Engineer: A glutamate stands out on this target, set in a helix with an aspartate about a turn away on either side. The protein is an RNA-binding S4 domain-containing protein from Actinomycetaceae, and the binder is a nanobody, numbered sequentially along its chain.

The target sequence is MNKIEIFKIKGIIRLGQFLKLTNMAENGIDAKELIQDGFVSVNGVETTQRGLQLKDGDVVCVNVYNQTLCAKVEQISD

The starting nanobody is QVQLQESGGGLVQPGGSLRLSCAASGLKSYKYDMSWYRQAPGKERELVATTEARTGETQYADSVKGRFTISRDNAKNTVSLQMNSLKPEDTAVYYCNLARALRLFLLNYWGQGTQVTVSS

Structure prediction before any mutation:
């Protein structure tokens, strides 16, 4: 059983940036492909908007065939 | 989105030739390995030929070596399979495949397939 890693985020982060920050995507091209081709969900809902602004508590998952990795946003104050 | 369109299949007599083509659109990168697979009735899908994006190296199933040639044109995002000296055993649905290894995931895109029938 893999636990969902929590990433502490200061300020605004968008879906594509979060995939890169969490190393679920190596670069912007990979993040774009994963998101726009329907491999990414936010809180269980398929999300193709690379620029979607994430909120505290959002769970982002990448599901490709039988591989799934997830990460959770924890927004922190300055 | 990535879309693959195969063409060139059909009915041919033993010893004949066909050339399959696969046009890809919507690619986000040129880093796709391009392959042809086939699936005969009652059998599992098997790799026929592949060409690696990084090296340009080609690999062939033993059953087709010397008869089939895979080629790619990165400028046109196409991959082709020249099939010579066709045998009844080559009868199958042939699928185009693009694969891209990301750091944590292996992406695969498949065409709809094109029928190749070799019979007298």

Analyst: That is target Glu33, between Asp30 and Asp37. Nearby lies a nonpolar patch including Leu34, Phe39, Val62, Val64 and Leu69. The nanobody meets the site mainly through CDR1 and CDR3. Every structure and outcome here is a prediction, with no binding measurements behind it.

Engineer: Each candidate edits the template, meaning the best design so far. What about Leu102Tyr, Arg103Pro and Leu104Arg in CDR3? Leu102 rests on target Asp30 and Leu34, and Arg103 on Glu26. Leu104 touches Leu69 and hydrogen-bonds through backbone to Gln67.

Analyst: The set is predicted to be advantageous and becomes the template. Tyr102 adds target Ala25 and a hydrogen bond to the Asp30 backbone. Pro103 lies against Asn23, Ala25 and Glu26. Arg104 forms a salt bridge with Glu5, bonds to the Thr22 backbone and touches Asn23 and Met24. Some CDR1 contacts rearrange too. A closer fit to the target's loop may explain the gain, but no single edit can take credit.

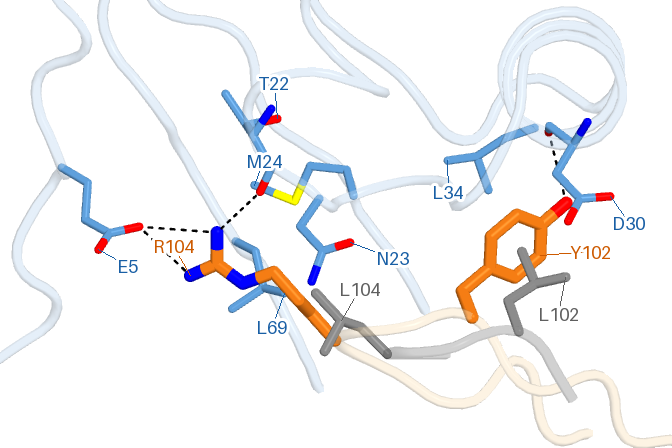
Leu104Arg and Leu102Tyr near target Glu5, Thr22, Asp30 and Leu34, with old side chains gray, new ones orange and target residues blue. In every panel, a dashed line is a polar contact in that particular model; the discussion ignores those that don't recur across predictions.

Engineer: How does Tyr102His fare? The tyrosine covers target Ala25, Asp30 and Leu34 and has that backbone bond.

Analyst: It is predicted to be severely damaging, and no reliable pose emerges. Histidine is smaller and more polar, so it probably cannot cover the same surface.

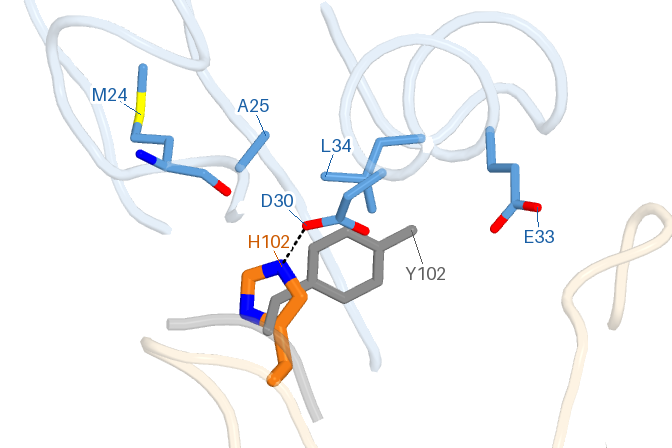
Tyr102His beside target Ala25, Asp30 and Leu34.

Engineer: Take Phe105Ile, Leu107Met and Tyr109Leu in CDR3. Phe105 nestles among target Met24, Leu34, Val62, Val64 and Leu69. Leu107 touches Phe39 and Val64, and Tyr109 touches Phe39.

Analyst: Together they are predicted to be tolerated, with about the same result, so the template stays. Ile105 keeps target Val62, Val64 and Leu69, Met107 adds Tyr65, and Leu109 trades Phe39 for Tyr65. Binder Leu106 gains a backbone bond to Gln67, while Tyr102 loses its own to Asp30. All the replacements are hydrophobic, which plausibly keeps the patch covered.

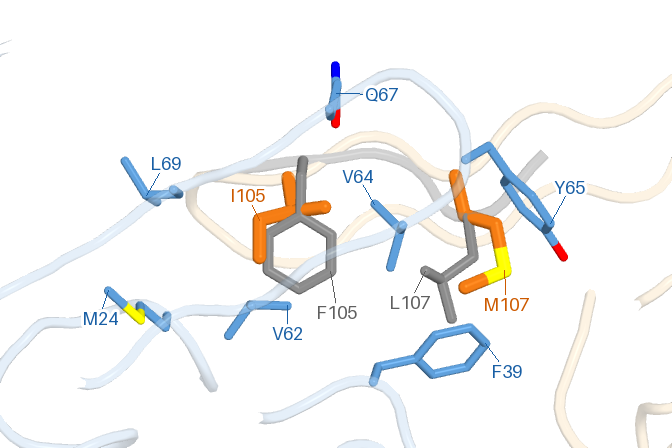
Phe105Ile and Leu107Met near target Phe39, Val62, Val64, Tyr65 and Leu69.

Engineer: And Phe105His alone, replacing the ring that spans target Met24, Leu34 and the valines?

Analyst: The prediction is that it is very damaging, leaving the binding mode unresolved. Histidine's ring nitrogens need hydrogen-bond partners, which these nonpolar side chains cannot supply.

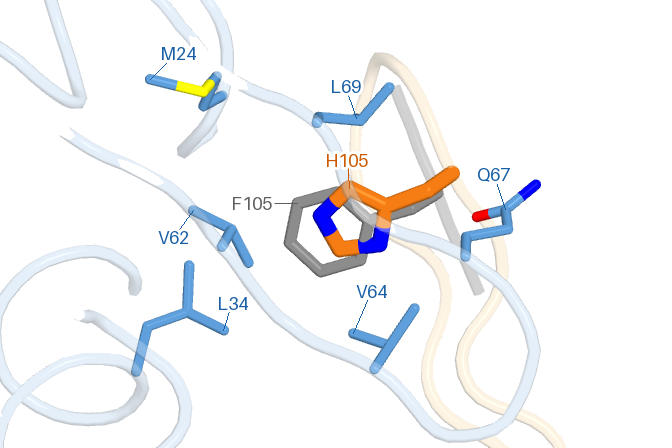
Phe105His among target Met24, Leu34, Val62, Val64 and Leu69.

Engineer: What of Phe105Tyr, adding a hydroxyl to the ring in that same pocket?

Analyst: This too is predicted to be heavily damaging, with no dependable placement. The hydroxyl may crowd the pocket or be buried without a partner. An aromatic ring alone seems insufficient.

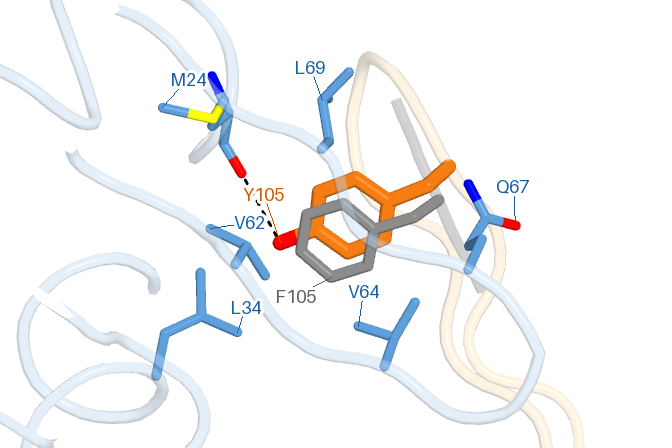
Phe105Tyr with target Met24, Leu34, Val62 and Val64.

Engineer: Then Phe105Lys, where the phenylalanine meets target Val62, Val64 and Leu69?

Analyst: Lysine is predicted to be strongly damaging, and the complex is uncertain. Despite the acids nearby, this pocket is oily, and burying a charge there is probably costly.

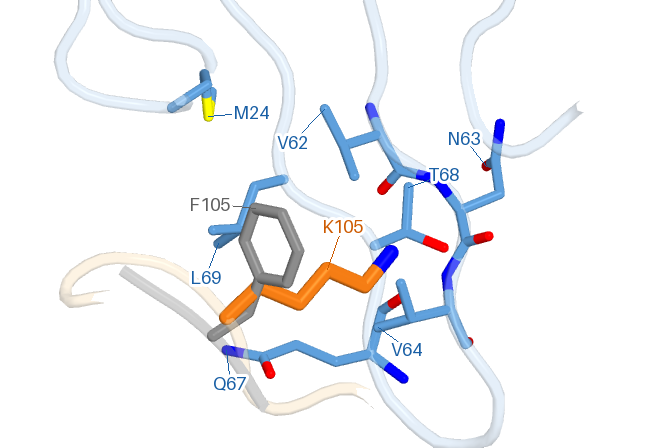
Phe105Lys laid onto the template's pose, near target Met24, Val62, Val64 and Leu69.

Engineer: Consider Arg104Asn. The arginine pairs with target Glu5, bonds to the Thr22 backbone and lies along Asn23 and Met24.

Analyst: That edit is predicted to be highly damaging, without a credible pose. Asparagine is short and neutral, so it likely loses both the reach and the ion pair. The starting leucine had a pose without that charge, though with different neighbors.

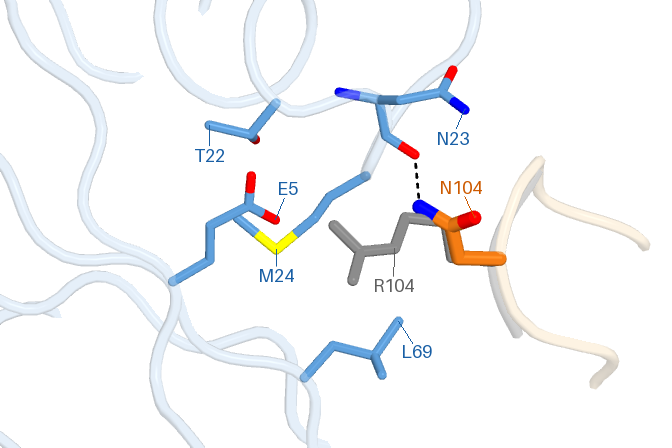
Arg104Asn near target Glu5, Thr22, Asn23 and Met24.

Engineer: What happens with Pro103Glu? The proline sits against target Asn23, Ala25 and Glu26.

Analyst: A severely damaging effect is predicted, and the binder finds no settled position. Glutamate could repel target Glu26, and removing proline may loosen CDR3. This candidate cannot separate those explanations.

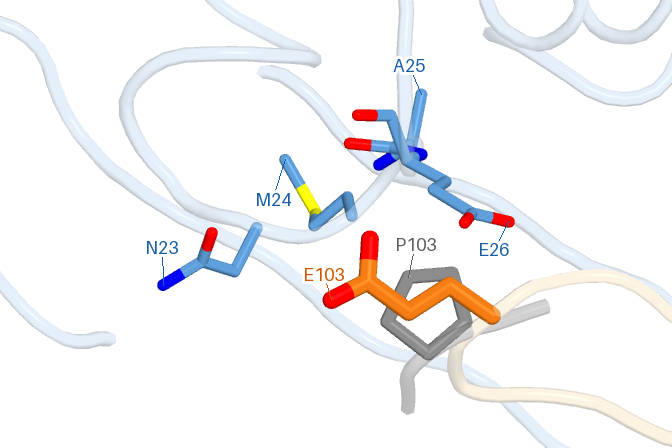
Pro103Glu beside target Asn23, Ala25 and Glu26.

Engineer: Now Tyr102Arg, Phe105Asn and Leu107Gln. The old side chains cover target Ala25 and Asp30, the pocket around Leu34 and Val62, and Phe39 and Val64, respectively.

Analyst: The combination is predicted to be very damaging, with no trustworthy pose. Making the contact face polar probably strips away its hydrophobic packing, though the blame cannot be divided.

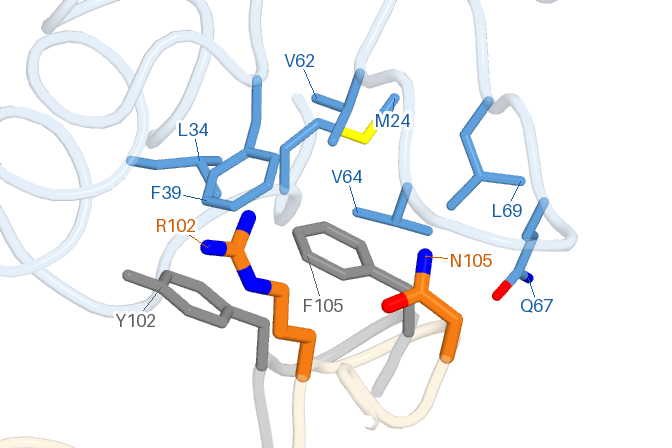
Tyr102Arg and Phe105Asn laid onto the template's pose, near target Met24, Leu34, Val62 and Val64.

Engineer: How about Lys31Arg and Tyr32Phe in CDR1, with Pro103Thr? Lys31 forms a salt bridge with target Glu33, Tyr32 only grazes Asp37 and Phe39, and Pro103 meets Asn23, Ala25 and Glu26.

Analyst: These are predicted to be damaging, and the template stands. The pose is too doubtful to show new contacts. Losing proline's rigidity or tyrosine's hydroxyl could matter, but neither is isolated here.

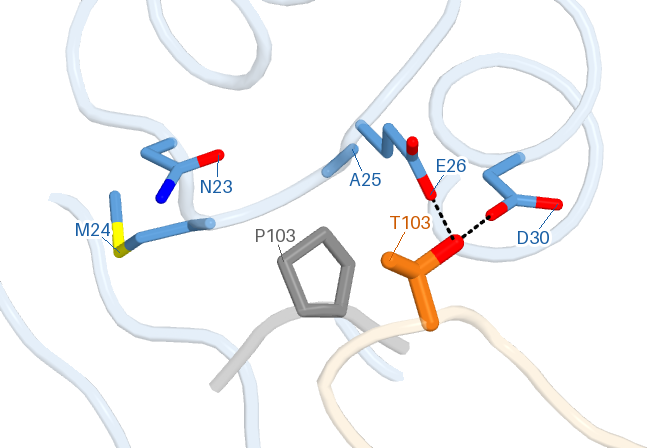
Pro103Thr near target Asn23, Ala25 and Glu26.

Engineer: And Lys31Arg by itself, replacing the lysine paired with target Glu33?

Analyst: Alone it is predicted to be advantageous, and it enters the template. Arg31 forms salt bridges with both Asp30 and Glu33, probably because its broad guanidinium group can span acids a helical turn apart. Binder Val2 and Leu27 also pick up target Phe39 and Asp37, respectively, while Tyr102 loses Ala25. The previous setback therefore likely involves the accompanying edits.

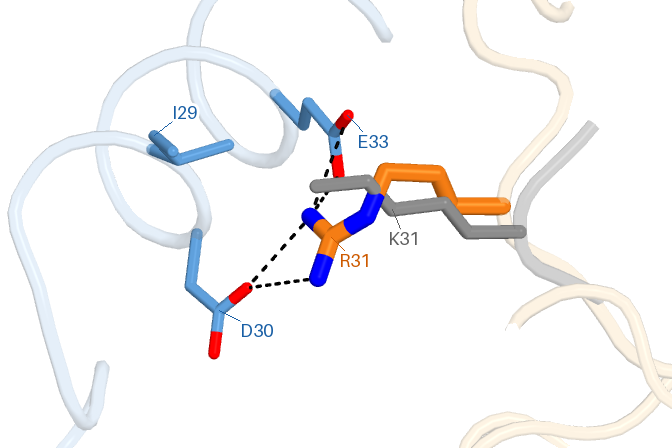
Lys31Arg beside target Ile29, Asp30 and Glu33.

Engineer: What does Leu107Ile do? The leucine lies against target Phe39 and Val64.

Analyst: It is predicted to be strongly advantageous and is carried forward. Ile107 touches the same residues, while binder Tyr32 settles against target Asp37 and Tyr102 regains Ala25. The contacts hardly explain so large a gain. Branching nearer the backbone may steady the loop or improve the fit.

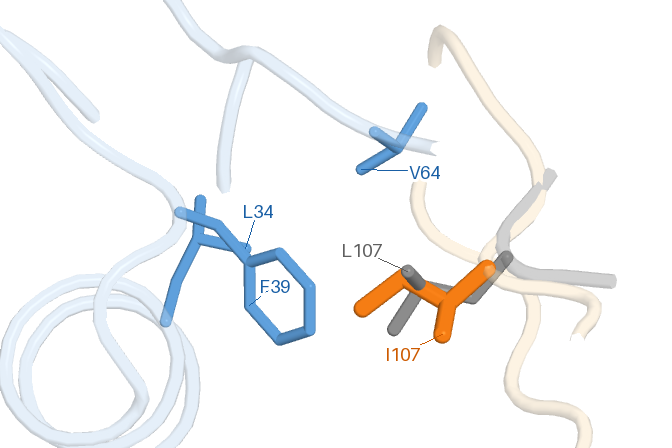
Leu107Ile with target Leu34, Phe39 and Val64.

Engineer: Take Arg31Ile, Arg100Tyr and Tyr109Arg. Arg31 and CDR3's Arg100 both pair with target Asp30 and Glu33. Tyr109 now rests on Phe39 and Tyr65 and bonds to the Tyr65 backbone.

Analyst: This candidate is predicted to be severely damaging, and its placement is unreliable. It removes positive charges from the acidic helix and adds one beside aromatic residues. Either mismatch could be responsible.

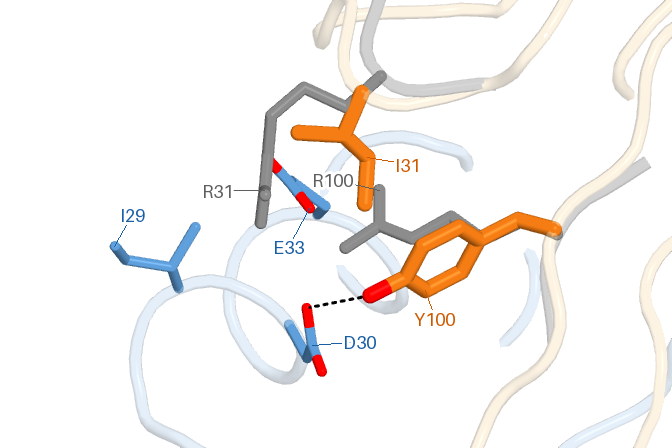
Arg31Ile and Arg100Tyr near target Ile29, Asp30 and Glu33.

Engineer: What about Arg31Ser, Tyr102Leu and Arg104Gly? Arg31 engages target Asp30 and Glu33, Tyr102 bonds to the Asp30 backbone, and Arg104 reaches Glu5 and Thr22.

Analyst: Heavily damaging is the prediction, with no clear binding mode. The replacements cannot make those side-chain bonds, and glycine may add flexibility. Their separate effects are unknown.

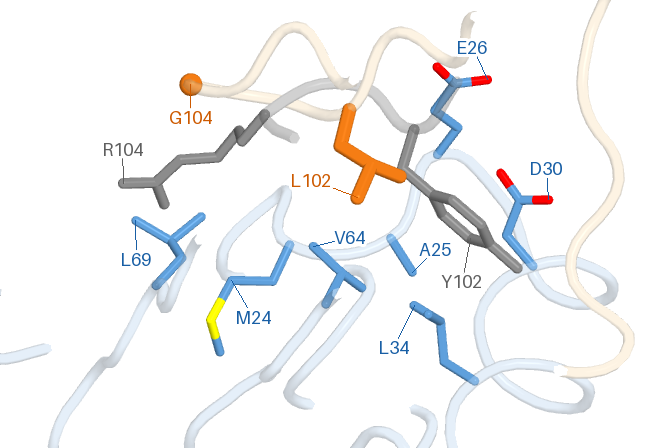
Tyr102Leu and Arg104Gly near target Met24, Ala25, Asp30 and Leu34.

Engineer: Consider Arg31Lys, Pro103Ser and Ile107Phe. Arg31 bridges target Asp30 and Glu33, Pro103 lies on the loop around Ala25, and Ile107 meets Phe39 and Val64.

Analyst: They are predicted to be highly damaging, and no convincing pose results. Lysine undoes an earlier gain but supported a pose before. Serine may also slacken CDR3, and phenylalanine may be too bulky.

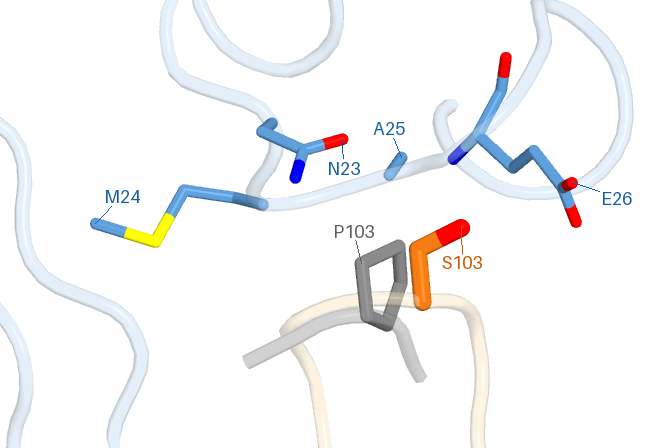
Pro103Ser laid onto the template's pose, beside target Asn23, Ala25 and Glu26.

Engineer: And Gly26Asp in the binder's CDR1? The glycine just brushes target Asp37.

Analyst: It is predicted to be very damaging. Asp26 makes no lasting target contact. Further away, binder Tyr102 loses Ala25 and its Asp30 backbone bond, while Arg104 gains Leu69. The local contacts don't explain this. CDR1 may need glycine's backbone freedom, or the acidic helix may repel the added charge.

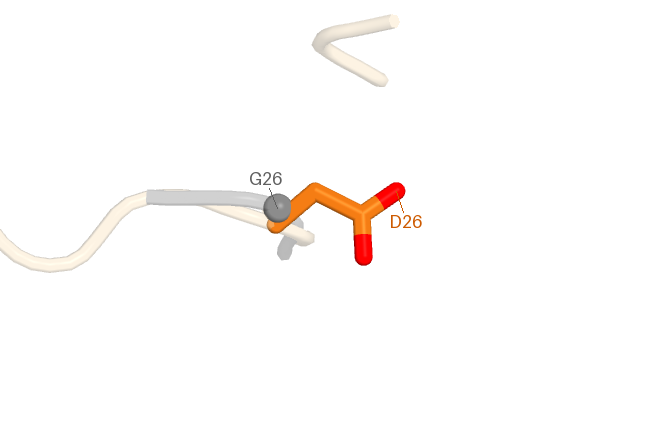
Gly26Asp, with no target residue close enough to be drawn.

Engineer: How do Arg104Asn, Ile107Tyr and Tyr109Met fare? Arg104 pairs with target Glu5, Ile107 touches Phe39 and Val64, and Tyr109 contacts Phe39 and Tyr65.

Analyst: The group is predicted to be severely damaging, leaving the pose in doubt. Arg104Asn does comparable harm alone in an earlier template, so this says little about the others.

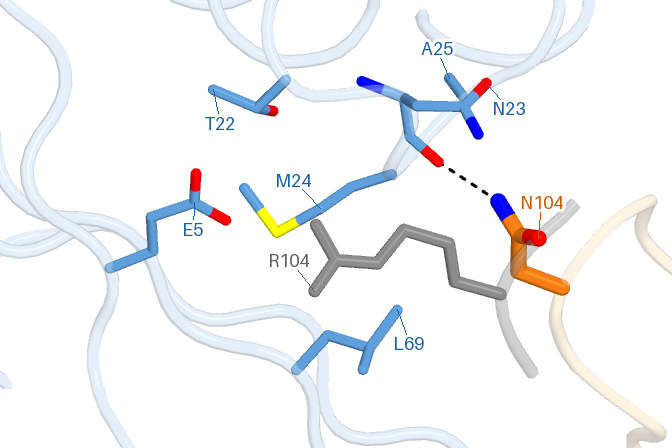
Arg104Asn beside target Glu5, Thr22, Asn23 and Met24.

Engineer: What of Tyr32Phe alone? In this template the tyrosine rests on target Asp37 and hydrogen-bonds to it.

Analyst: Removing the hydroxyl is predicted to be strongly damaging. Phe32 touches target Tyr65 instead. Binder Arg54 gains salt bridges with Asp30 and Glu33, but Arg31 loses Asp30, Ser29 loses its packing on Glu33, and Tyr102 loses Ala25. The hydroxyl probably helps hold CDR1 in register along the helix.

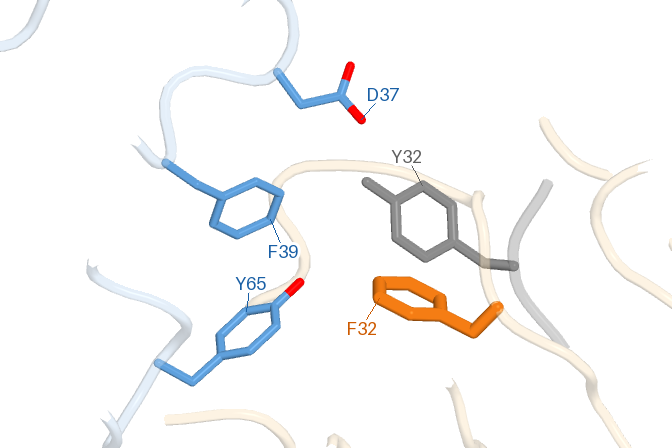
Tyr32Phe near target Asp37, Phe39 and Tyr65.

Engineer: Which design comes out best overall?

Analyst: The template carrying Lys31Arg, Leu102Tyr, Arg103Pro, Leu104Arg and Leu107Ile. It is predicted to be far better than the start, with a confidently modelled interface.

Its sequence is QVQLQESGGGLVQPGGSLRLSCAASGLKSYRYDMSWYRQAPGKERELVATTEARTGETQYADSVKGRFTISRDNAKNTVSLQMNSLKPEDTAVYYCNLARAYPRFLINYWGQGTQVTVSS

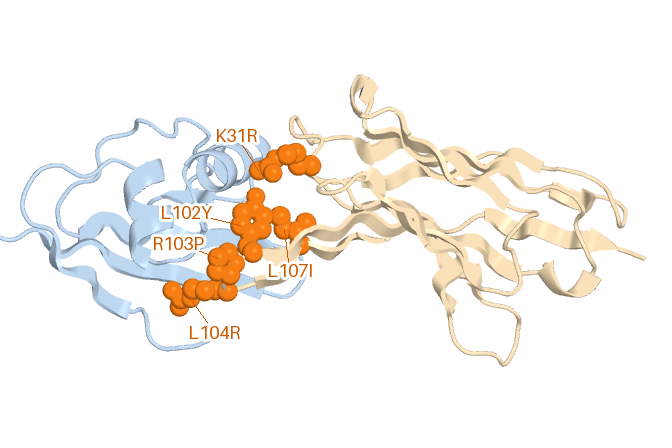
The whole final complex, with the target pale blue, the binder pale orange and side chains that differ from the start as orange spheres.

Engineer: So what does this target want from a binder?

Analyst: The predictions favor positive charges and hydrogen-bond donors along the acidic helix, with hydrophobic side chains beside it. Binder Arg31 and Arg100 pair with target Asp30 and Glu33, though Arg100 is never edited alone, and binder Tyr32 offers its hydroxyl to Asp37. In CDR3, they favor Tyr102 over target Leu34 and the Asp30 backbone, Pro103 against the loop around Ala25, and a long, positive Arg104 reaching Glu5.

Binder position 105 needs a nonpolar side chain for the pocket at target Val62, Val64 and Leu69: phenylalanine, or possibly isoleucine, which is tolerated alongside other edits. Position 107 does best with isoleucine against target Phe39 and Val64. Binder Tyr109 covers Phe39 and Tyr65, though leucine is tolerated in a combination.

The predictions disfavor polar or charged groups at binder position 105, even a lone hydroxyl, and acids at 26 or 103. They also warn against histidine at 102, asparagine at 104 and removing the hydroxyl of Tyr32.